# Mutating a minibinder against a DNA primase

The target is a DNA primase, or possibly one domain of it, from unclassified Candidatus Hydrogenedentes.

Target sequence: MIAPKKRRPNGRHQNRLTSNSLPQRVLNVKTSLPAILFYVEELPGMVLRRESGWHDGGLCPFHDDQHAGSFKINLDTGAFRCFSCGAAGGDIIAFYRLRYCTDFMTALSDLEGRAGIWR

Starting minibinder: DPEEFAALVRQLSEAINELREKGLSPAAERRFDQMGDRAYDKFPADDPRLRREAIAELRRALRELRRQ

Modelled complex:
Amino acid sequence: MIAPKKRRPNGRHQNRLTSNSLPQRVLNVKTSLPAILFYVEELPGMVLRRESGWHDGGLCPFHDDQHAGSFKINLDTGAFRCFSCGAAGGDIIAFYRLRYCTDFMTALSDLEGRAGIWR
Amino acid sequence: DPEEFAALVRQLSEAINELREKGLSPAAERRFDQMGDRAYDKFPADDPRLRREAIAELRRALRELRRQ
Repeated sequence: MIAPKKRRPNGRHQNRLTSNSLPQRVLNVKTSLPAILFYVEELPGMVLRRESGWHDGGLCPFHDDQHAGSFKINLDTGAFRCFSCGAAGGDIIAFYRLRYCTDFMTALSDLEGRAGIWR
Repeated sequence: DPEEFAALVRQLSEAINELREKGLSPAAERRFDQMGDRAYDKFPADDPRLRREAIAELRRALRELRRQ
């Protein structure tokens, strides 16, 4: 999903490093790319039936899964867990890192691009 | 017992899906989802009591679903 380019709010002259800090960049990604939208695109076999909480994620993308039901994602937090193979993480950035074998900074930068966030 | 829990998680998901096609009410579906959510939060903890509680909760949910 590619969002339209988003204008940044007018920055104040006294704006601190918080607008460019890693914690702020993480918050911006999670705000601009909610877990539900992220997982609908990342898990094409998942049938969306809830709007919050733990949800069946379909076949686990992290092992050769033959039977859906053991892979869960949290629509509120972005956390994920496969109770069969043990793959787990606390948010969509952790999912991206494991799914595409990238480090944290690469995953963050890629997700900022998906969210349409200007660096 | 991680393998037992994994099997229970899968069985609950399958049972809910099957009953949904037979007309499980949205309120009942939400109730069983909440039972699962509590177990999914408890089991990863490194605490045998919480793990036993999570397993028991999934078993109870499955028994109730299978009576539908």

Every structure and outcome described here comes from prediction, with nothing measured in the lab.

## R20D + P44Y

Applied to the starting design, the first template, R20D + P44Y brought a large predicted loss. The binder's Arg20, in helix 1, had rested against the target's Arg49 despite their like charges, and Pro44, in helix 2, had touched the target's Arg81. An aspartate facing Arg49 looked sensible on paper, but the mutant could not be placed reliably on the target, and neither mutation could be singled out as the cause.

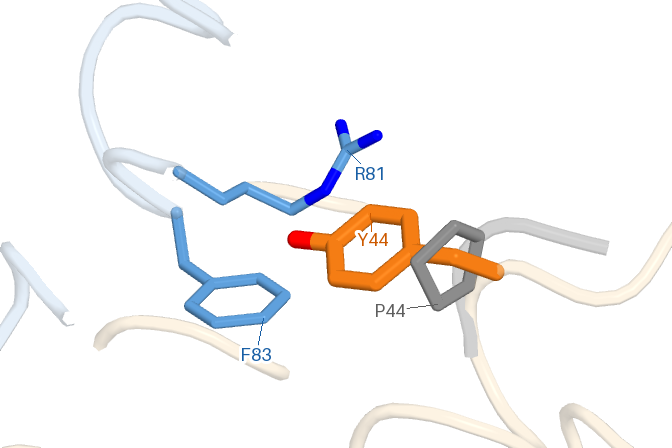
P44Y laid onto the template's pose near the target's Arg81 and Phe83, with the old side chain in gray, the new one in orange and target residues in blue. These views use one predicted model apiece and draw its polar contacts as dashes; a bond that most other predictions lack is treated as absent in the text.

## R10K + D41S

R10K + D41S was predicted to be harmful. The binder's Arg10 had lain against the target's His67 and hydrogen-bonded to Ser70, while its Asp41 had hydrogen-bonded to the target's Trp54. Lysine keeps the charge but lacks arginine's flat, bond-rich tip, and serine has less reach than aspartate. Either might have mattered, though the binding mode was too uncertain to tell.

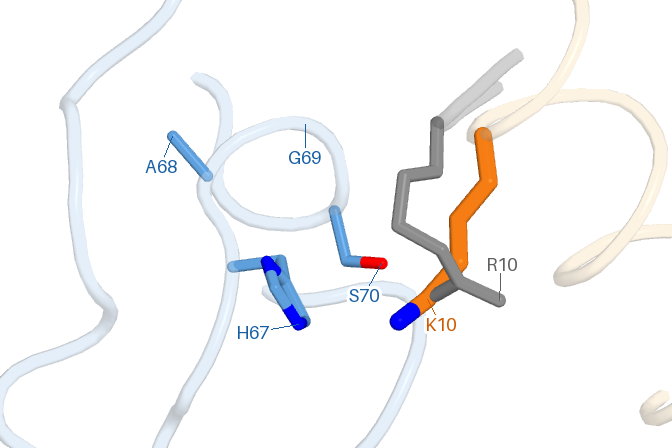
R10K beside the target's His67, Ala68, Gly69 and Ser70.

## S13A + D33F + D37F

A large predicted loss followed S13A + D33F + D37F. In the template, Ser13 had hydrogen-bonded to the target's Lys72 and the backbone of Gly69, and both aspartates had formed salt bridges with the target's Arg50. The new side chains could offer none of this, which may be why no dependable complex emerged.

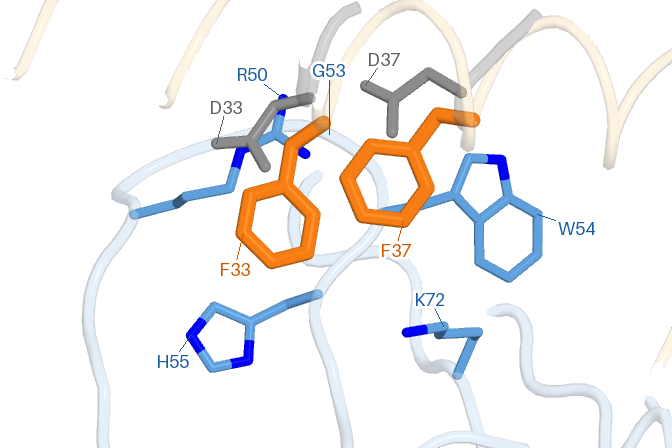
D33F and D37F overlaid on the template's pose, near the target's Arg50, Gly53 and Trp54.

## Y40T

On its own, Y40T was predicted to be harmful, and it left the binder's position in doubt. Tyr40, in helix 2, had nestled against the target's Trp54, Lys72 and Phe83. Threonine, small and partly polar, probably covered too little of those rings and of the lysine's hydrocarbon stem.

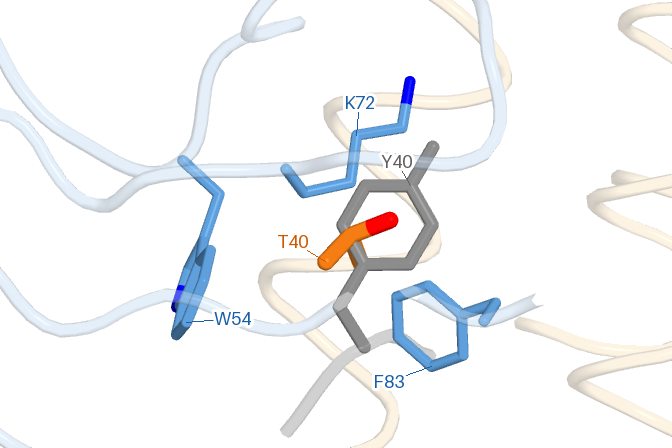
Y40T with the target's Trp54, Lys72 and Phe83.

## D33F + Y40R

D33F + Y40R was predicted to be very harmful. It removed the charge that had paired the binder's Asp33 with the target's Arg50, and put a positive side chain where Tyr40 had met the target's Lys72. Repulsion was a plausible contributor, but the model settled on no clear arrangement in which to check it.

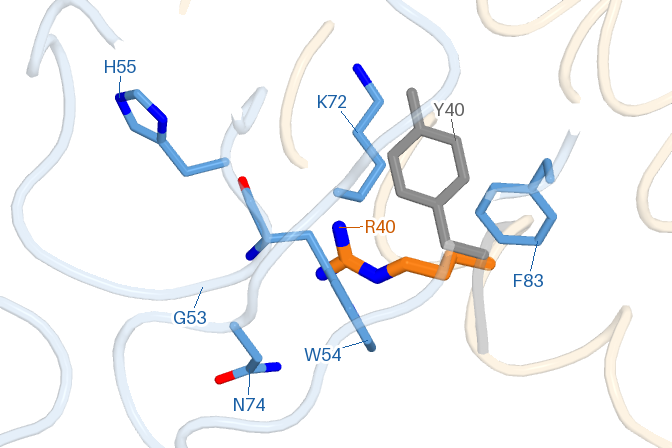
Y40R superposed on the template's pose, with the target's Trp54, Lys72 and Phe83 among its neighbors.

## F5Y + Y40D + P44R

The combination F5Y + Y40D + P44R produced a large predicted loss and no trustworthy placement. The binder's Phe5 and Tyr40 had both leaned on the target's Phe83, and Pro44 on Arg81. All three positions became more polar, so a charge beside the aromatic rings, or one arginine facing another, could have been costly.

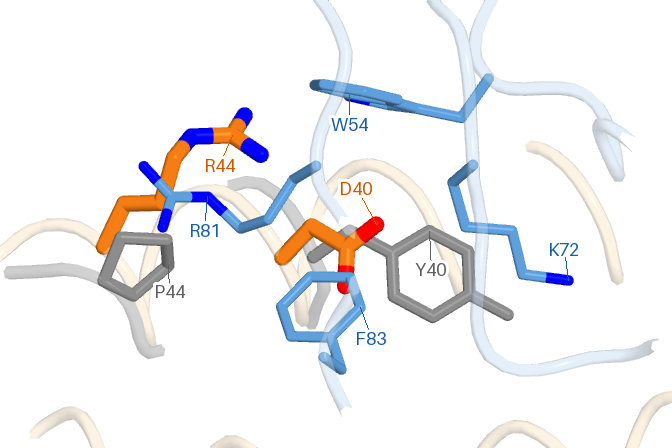
Y40D and P44R laid onto the template's pose by the target's Trp54, Lys72, Arg81 and Phe83.

## E14K + D37H + Y40S

With E14K + D37H + Y40S, the predicted loss was large. The binder's Glu14 had made no lasting contact, but Asp37 had paired with the target's Arg50 and touched Trp54. Histidine gave up that negative charge, and serine gave up most of Tyr40's bulk. The docking became uncertain, and the blame could not be divided.

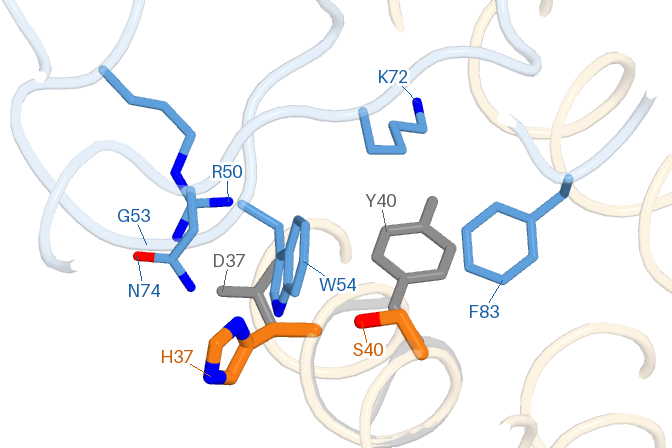
D37H and Y40S overlaid on the template's pose, near the target's Arg50, Trp54, Lys72 and Phe83.

## P44L

P44L delivered a large predicted gain. Where the binder's proline had reached only the target's Arg81, leucine touched both Arg81 and Trp54, although Asp37 lost its own contact with that tryptophan. A branched hydrocarbon suits the surface of an indole ring, and replacing proline may also have steadied this part of helix 2. This mutant became the template.

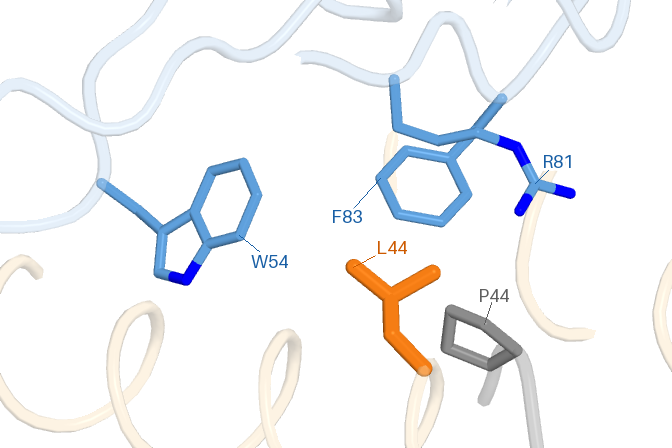
P44L next to the target's Trp54, Arg81 and Phe83.

## R10S + S13N

R10S + S13N was predicted to be very harmful. In the new template the binder's Arg10 only grazed the target's Ser70, and serine likewise just brushed Gly69 and Ser70. The clearer change was at position 13, where asparagine stayed against Gly69 but lost serine's hydrogen bonds to the Gly69 backbone and Lys72. Those bonds may have mattered, though losing the arginine could have too.

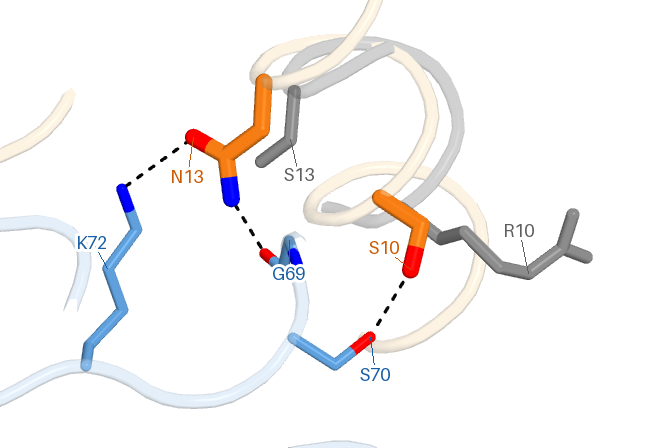
R10S and S13N by the target's Gly69, Ser70 and Lys72.

## Q34E + Y40I + F43W

Together, Q34E + Y40I + F43W gave a predicted gain. The binder's Ile40 kept tyrosine's contacts with the target's Trp54, Lys72 and Phe83, so an aromatic ring was not required there. Trp43 met Phe83 more lightly than Phe43 had, and position 34 stayed clear of the target.

Elsewhere, the binder's Val9 now reached Lys72, and Asp37 settled against Gly53 and Trp54. A compact, nonpolar isoleucine may have let the helices sit closer, but no mutation was tested alone. All three were carried forward.

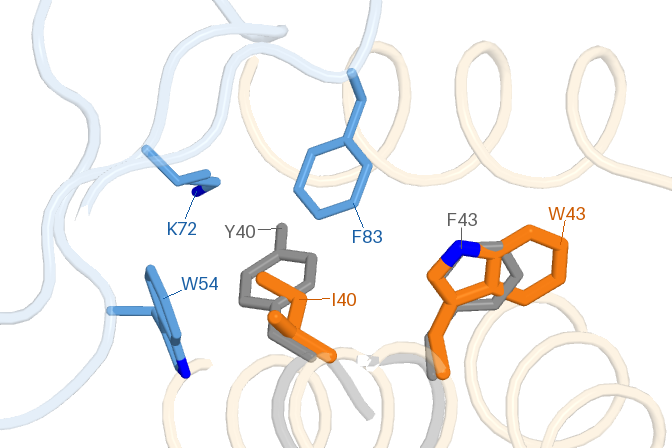
Y40I and F43W with the target's Trp54, Lys72 and Phe83.

## A7S + S13Q

A7S + S13Q was predicted to be helpful. The binder's Gln13 gave up serine's hydrogen bond to the target's Gly69 backbone, but it still touched Gly69, kept the bond to Lys72 and extended to Asp56. Its extra length perhaps allowed what the shorter asparagine had not managed. Position 7 made no steady contact before or after, so glutamine was the likelier contributor, although it was not isolated. Both mutations joined the template.

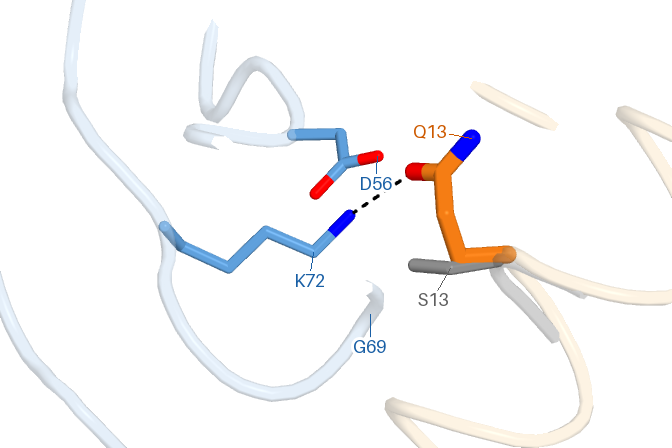
S13Q among the target's Asp56, Gly69 and Lys72.

## D33Q

D33Q was predicted to be harmless, with no real gain either. The binder's glutamine still lay along the target's Arg50 but could not form aspartate's salt bridge. That bridge seemed dispensable, perhaps because Asp37 also paired with Arg50. The template kept Asp33.

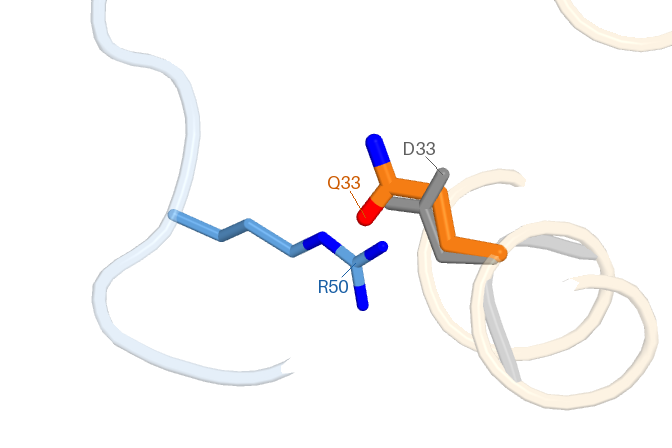
D33Q alongside the target's Arg50.

## R30E

Reversing a charge with R30E made essentially no predicted difference. Neither arginine nor glutamate at this helix 2 position engaged the target steadily, which probably explained the indifference. The mutation was not kept.

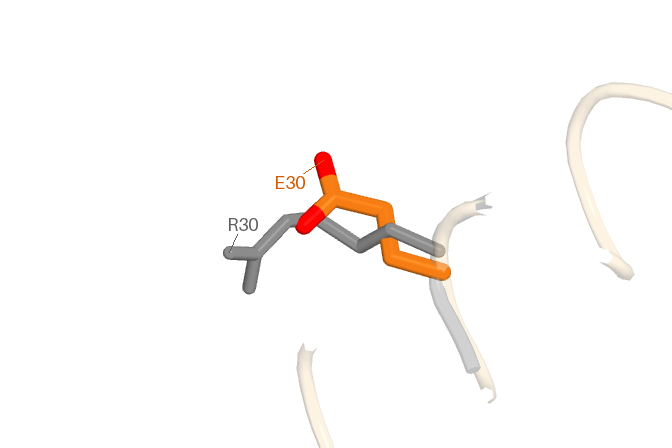
R30E, with no target residue near enough to be drawn.

## F5E + I40Y

F5E + I40Y came out as a predicted loss. The binder's Phe5 had rested on the target's Phe83, and glutamate abandoned that contact. The restored Tyr40 met the same partners as isoleucine, while the binder's Trp43 gained contact with Phe83 and Asp37 slipped away from Gly53. The missing ring at position 5, the bulkier one at 40, or both could have been responsible.

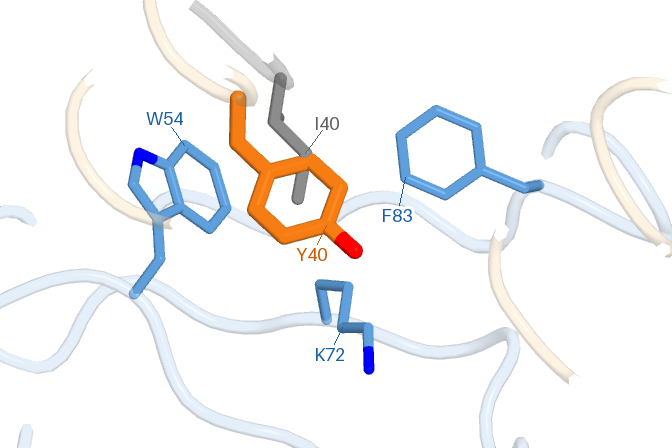
I40Y against the target's Trp54, Lys72 and Phe83.

## D37T

The single mutation D37T was predicted to be harmful. The binder's threonine preserved aspartate's contacts with the target's Gly53 and Trp54, including a hydrogen bond to the Trp54 backbone, but lost the salt bridge with Arg50. Set beside D33Q, this suggested that the two aspartates were unequal partners for that arginine, with the charge at 37 counting for more.

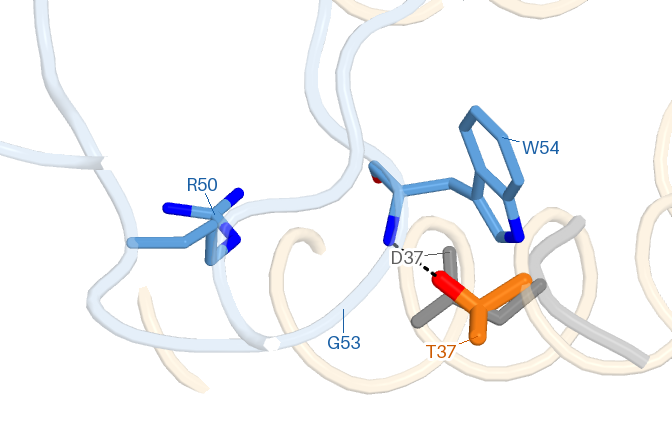
D37T near the target's Arg50, Gly53 and Trp54.

## I16L

I16L proved harmless in the prediction, leaving the design about level with the template. Neither side chain at this helix 1 position had a steady partner on the target. The binder's Leu44 lost touch with the target's Arg81 at no evident cost, hinting that Trp54 was its more important neighbor. Ile16 was retained.

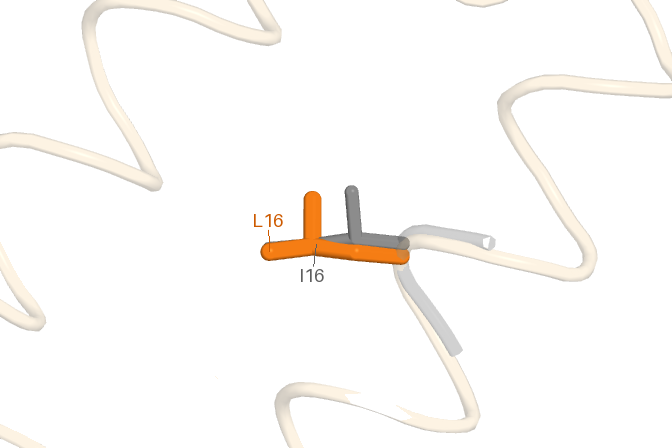
I16L, which has no target residue close enough to show.

## I16L + D33Q + G36A

Combining I16L + D33Q + G36A led to a predicted loss. The binder's Gln33 stayed against the target's Arg50, with a backbone hydrogen bond in place of the salt bridge, and Arg10 lost contact with the target's Gly69. Positions 16 and 36 made no steady target contact. Since I16L and D33Q had each been tolerated alone, suspicion fell on the added methyl at 36 or on the combination, but the contacts offered no clear explanation.

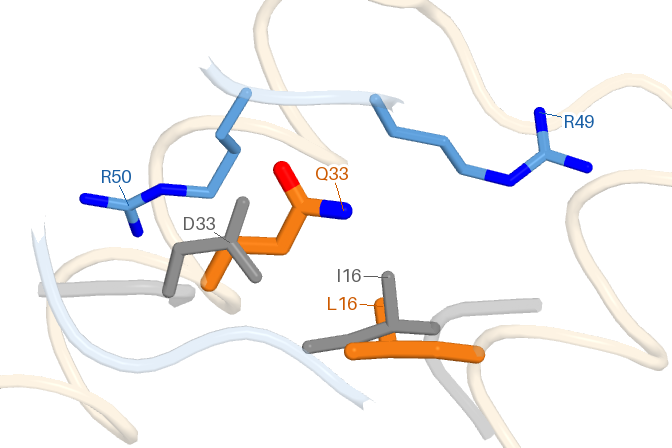
D33Q and I16L with the target's Arg49 and Arg50.

## R30E + R67A

For R30E + R67A, the prediction showed neither gain nor loss. The binder's positions 30, in helix 2, and 67, in helix 3, had no lasting contact with the target before or after. Shedding positive charge away from the interface apparently did little, and the template stayed as it was.

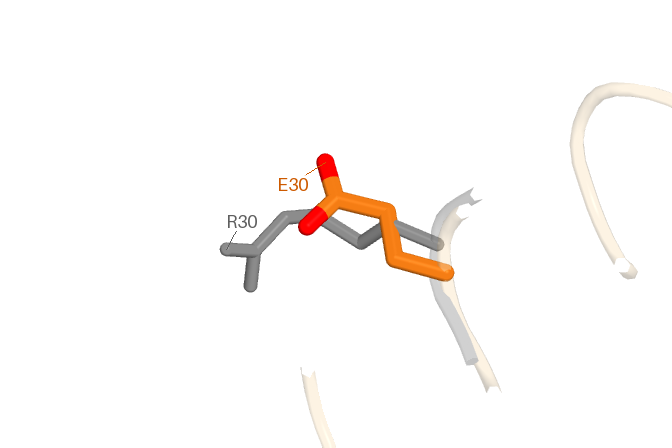
R30E, too far from the target for any of its residues to appear.

## R10D

R10D caused a large predicted loss, and the binder no longer had a well-defined position. In the template, Arg10 had simply rested against the target's Gly69, a modest contact that hardly explained so large an effect. A short, negative side chain may have been a poor match for the backbone of that loop, or arginine may have contributed more than its contacts showed.

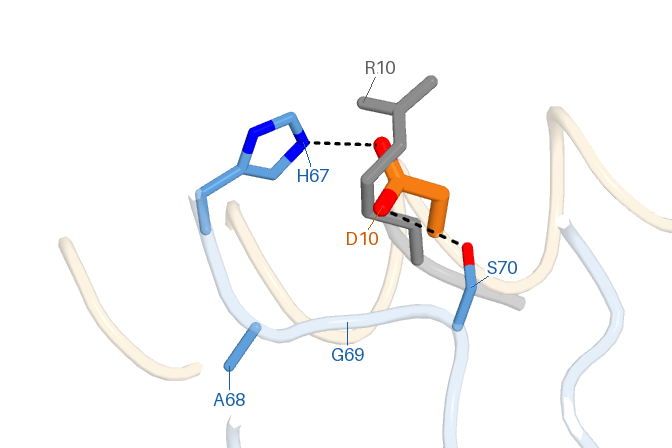
R10D beside the target's loop of His67, Ala68, Gly69 and Ser70.

## The final design

The best design carried A7S + S13Q + Q34E + Y40I + F43W + P44L. It represented a large predicted gain over the start, and its interface was modelled with confidence.

Final sequence: DPEEFASLVRQLQEAINELREKGLSPAAERRFDEMGDRAIDKWLADDPRLRREAIAELRRALRELRRQ

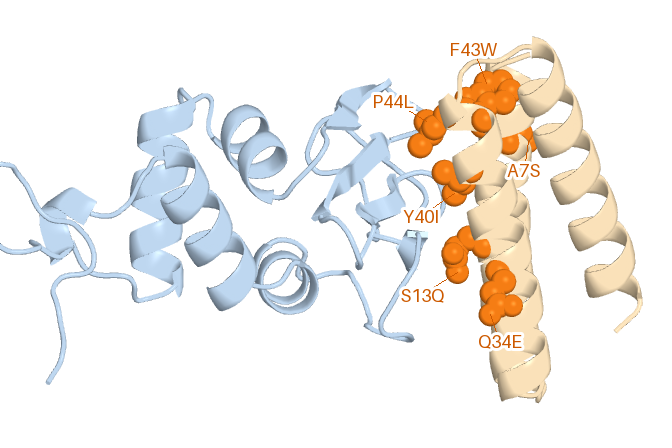
The whole final complex, with the target in pale blue, the binder in pale orange and side chains that differ from the start as orange spheres.

## What this target wants from a binder

The predictions favored nonpolar cover for the target's Trp54, Phe83 and the stem of Lys72. The binder supplied it with Phe5, Ala6 and Val9 from helix 1, and Ile40 and Leu44 from helix 2. Leucine at 44 was the one gain traced to a single mutation. Position 40 accepted isoleucine or tyrosine, whereas every mutant with a small polar or charged residue there fared worse.

Around that patch, the predictions favored specific polar partners. These were a negative charge at binder position 37 for the target's Arg50, and a side chain at 13 able to hydrogen-bond to Lys72, with glutamine in the best design. Arginine at 10, beside Gly69, was worth keeping, as every mutant that replaced it lost ground. Asp41 hydrogen-bonded to Trp54 and Arg20 lay against Arg49, though neither was tested alone. Binder positions 16, 30, 33 and 67 tolerated some substitutions without improving.

The clearest things to avoid, by these predictions, were aspartate at 10, threonine at 40 and giving up the charge at 37. Stacking individually harmless mutations with an untested one also called for caution.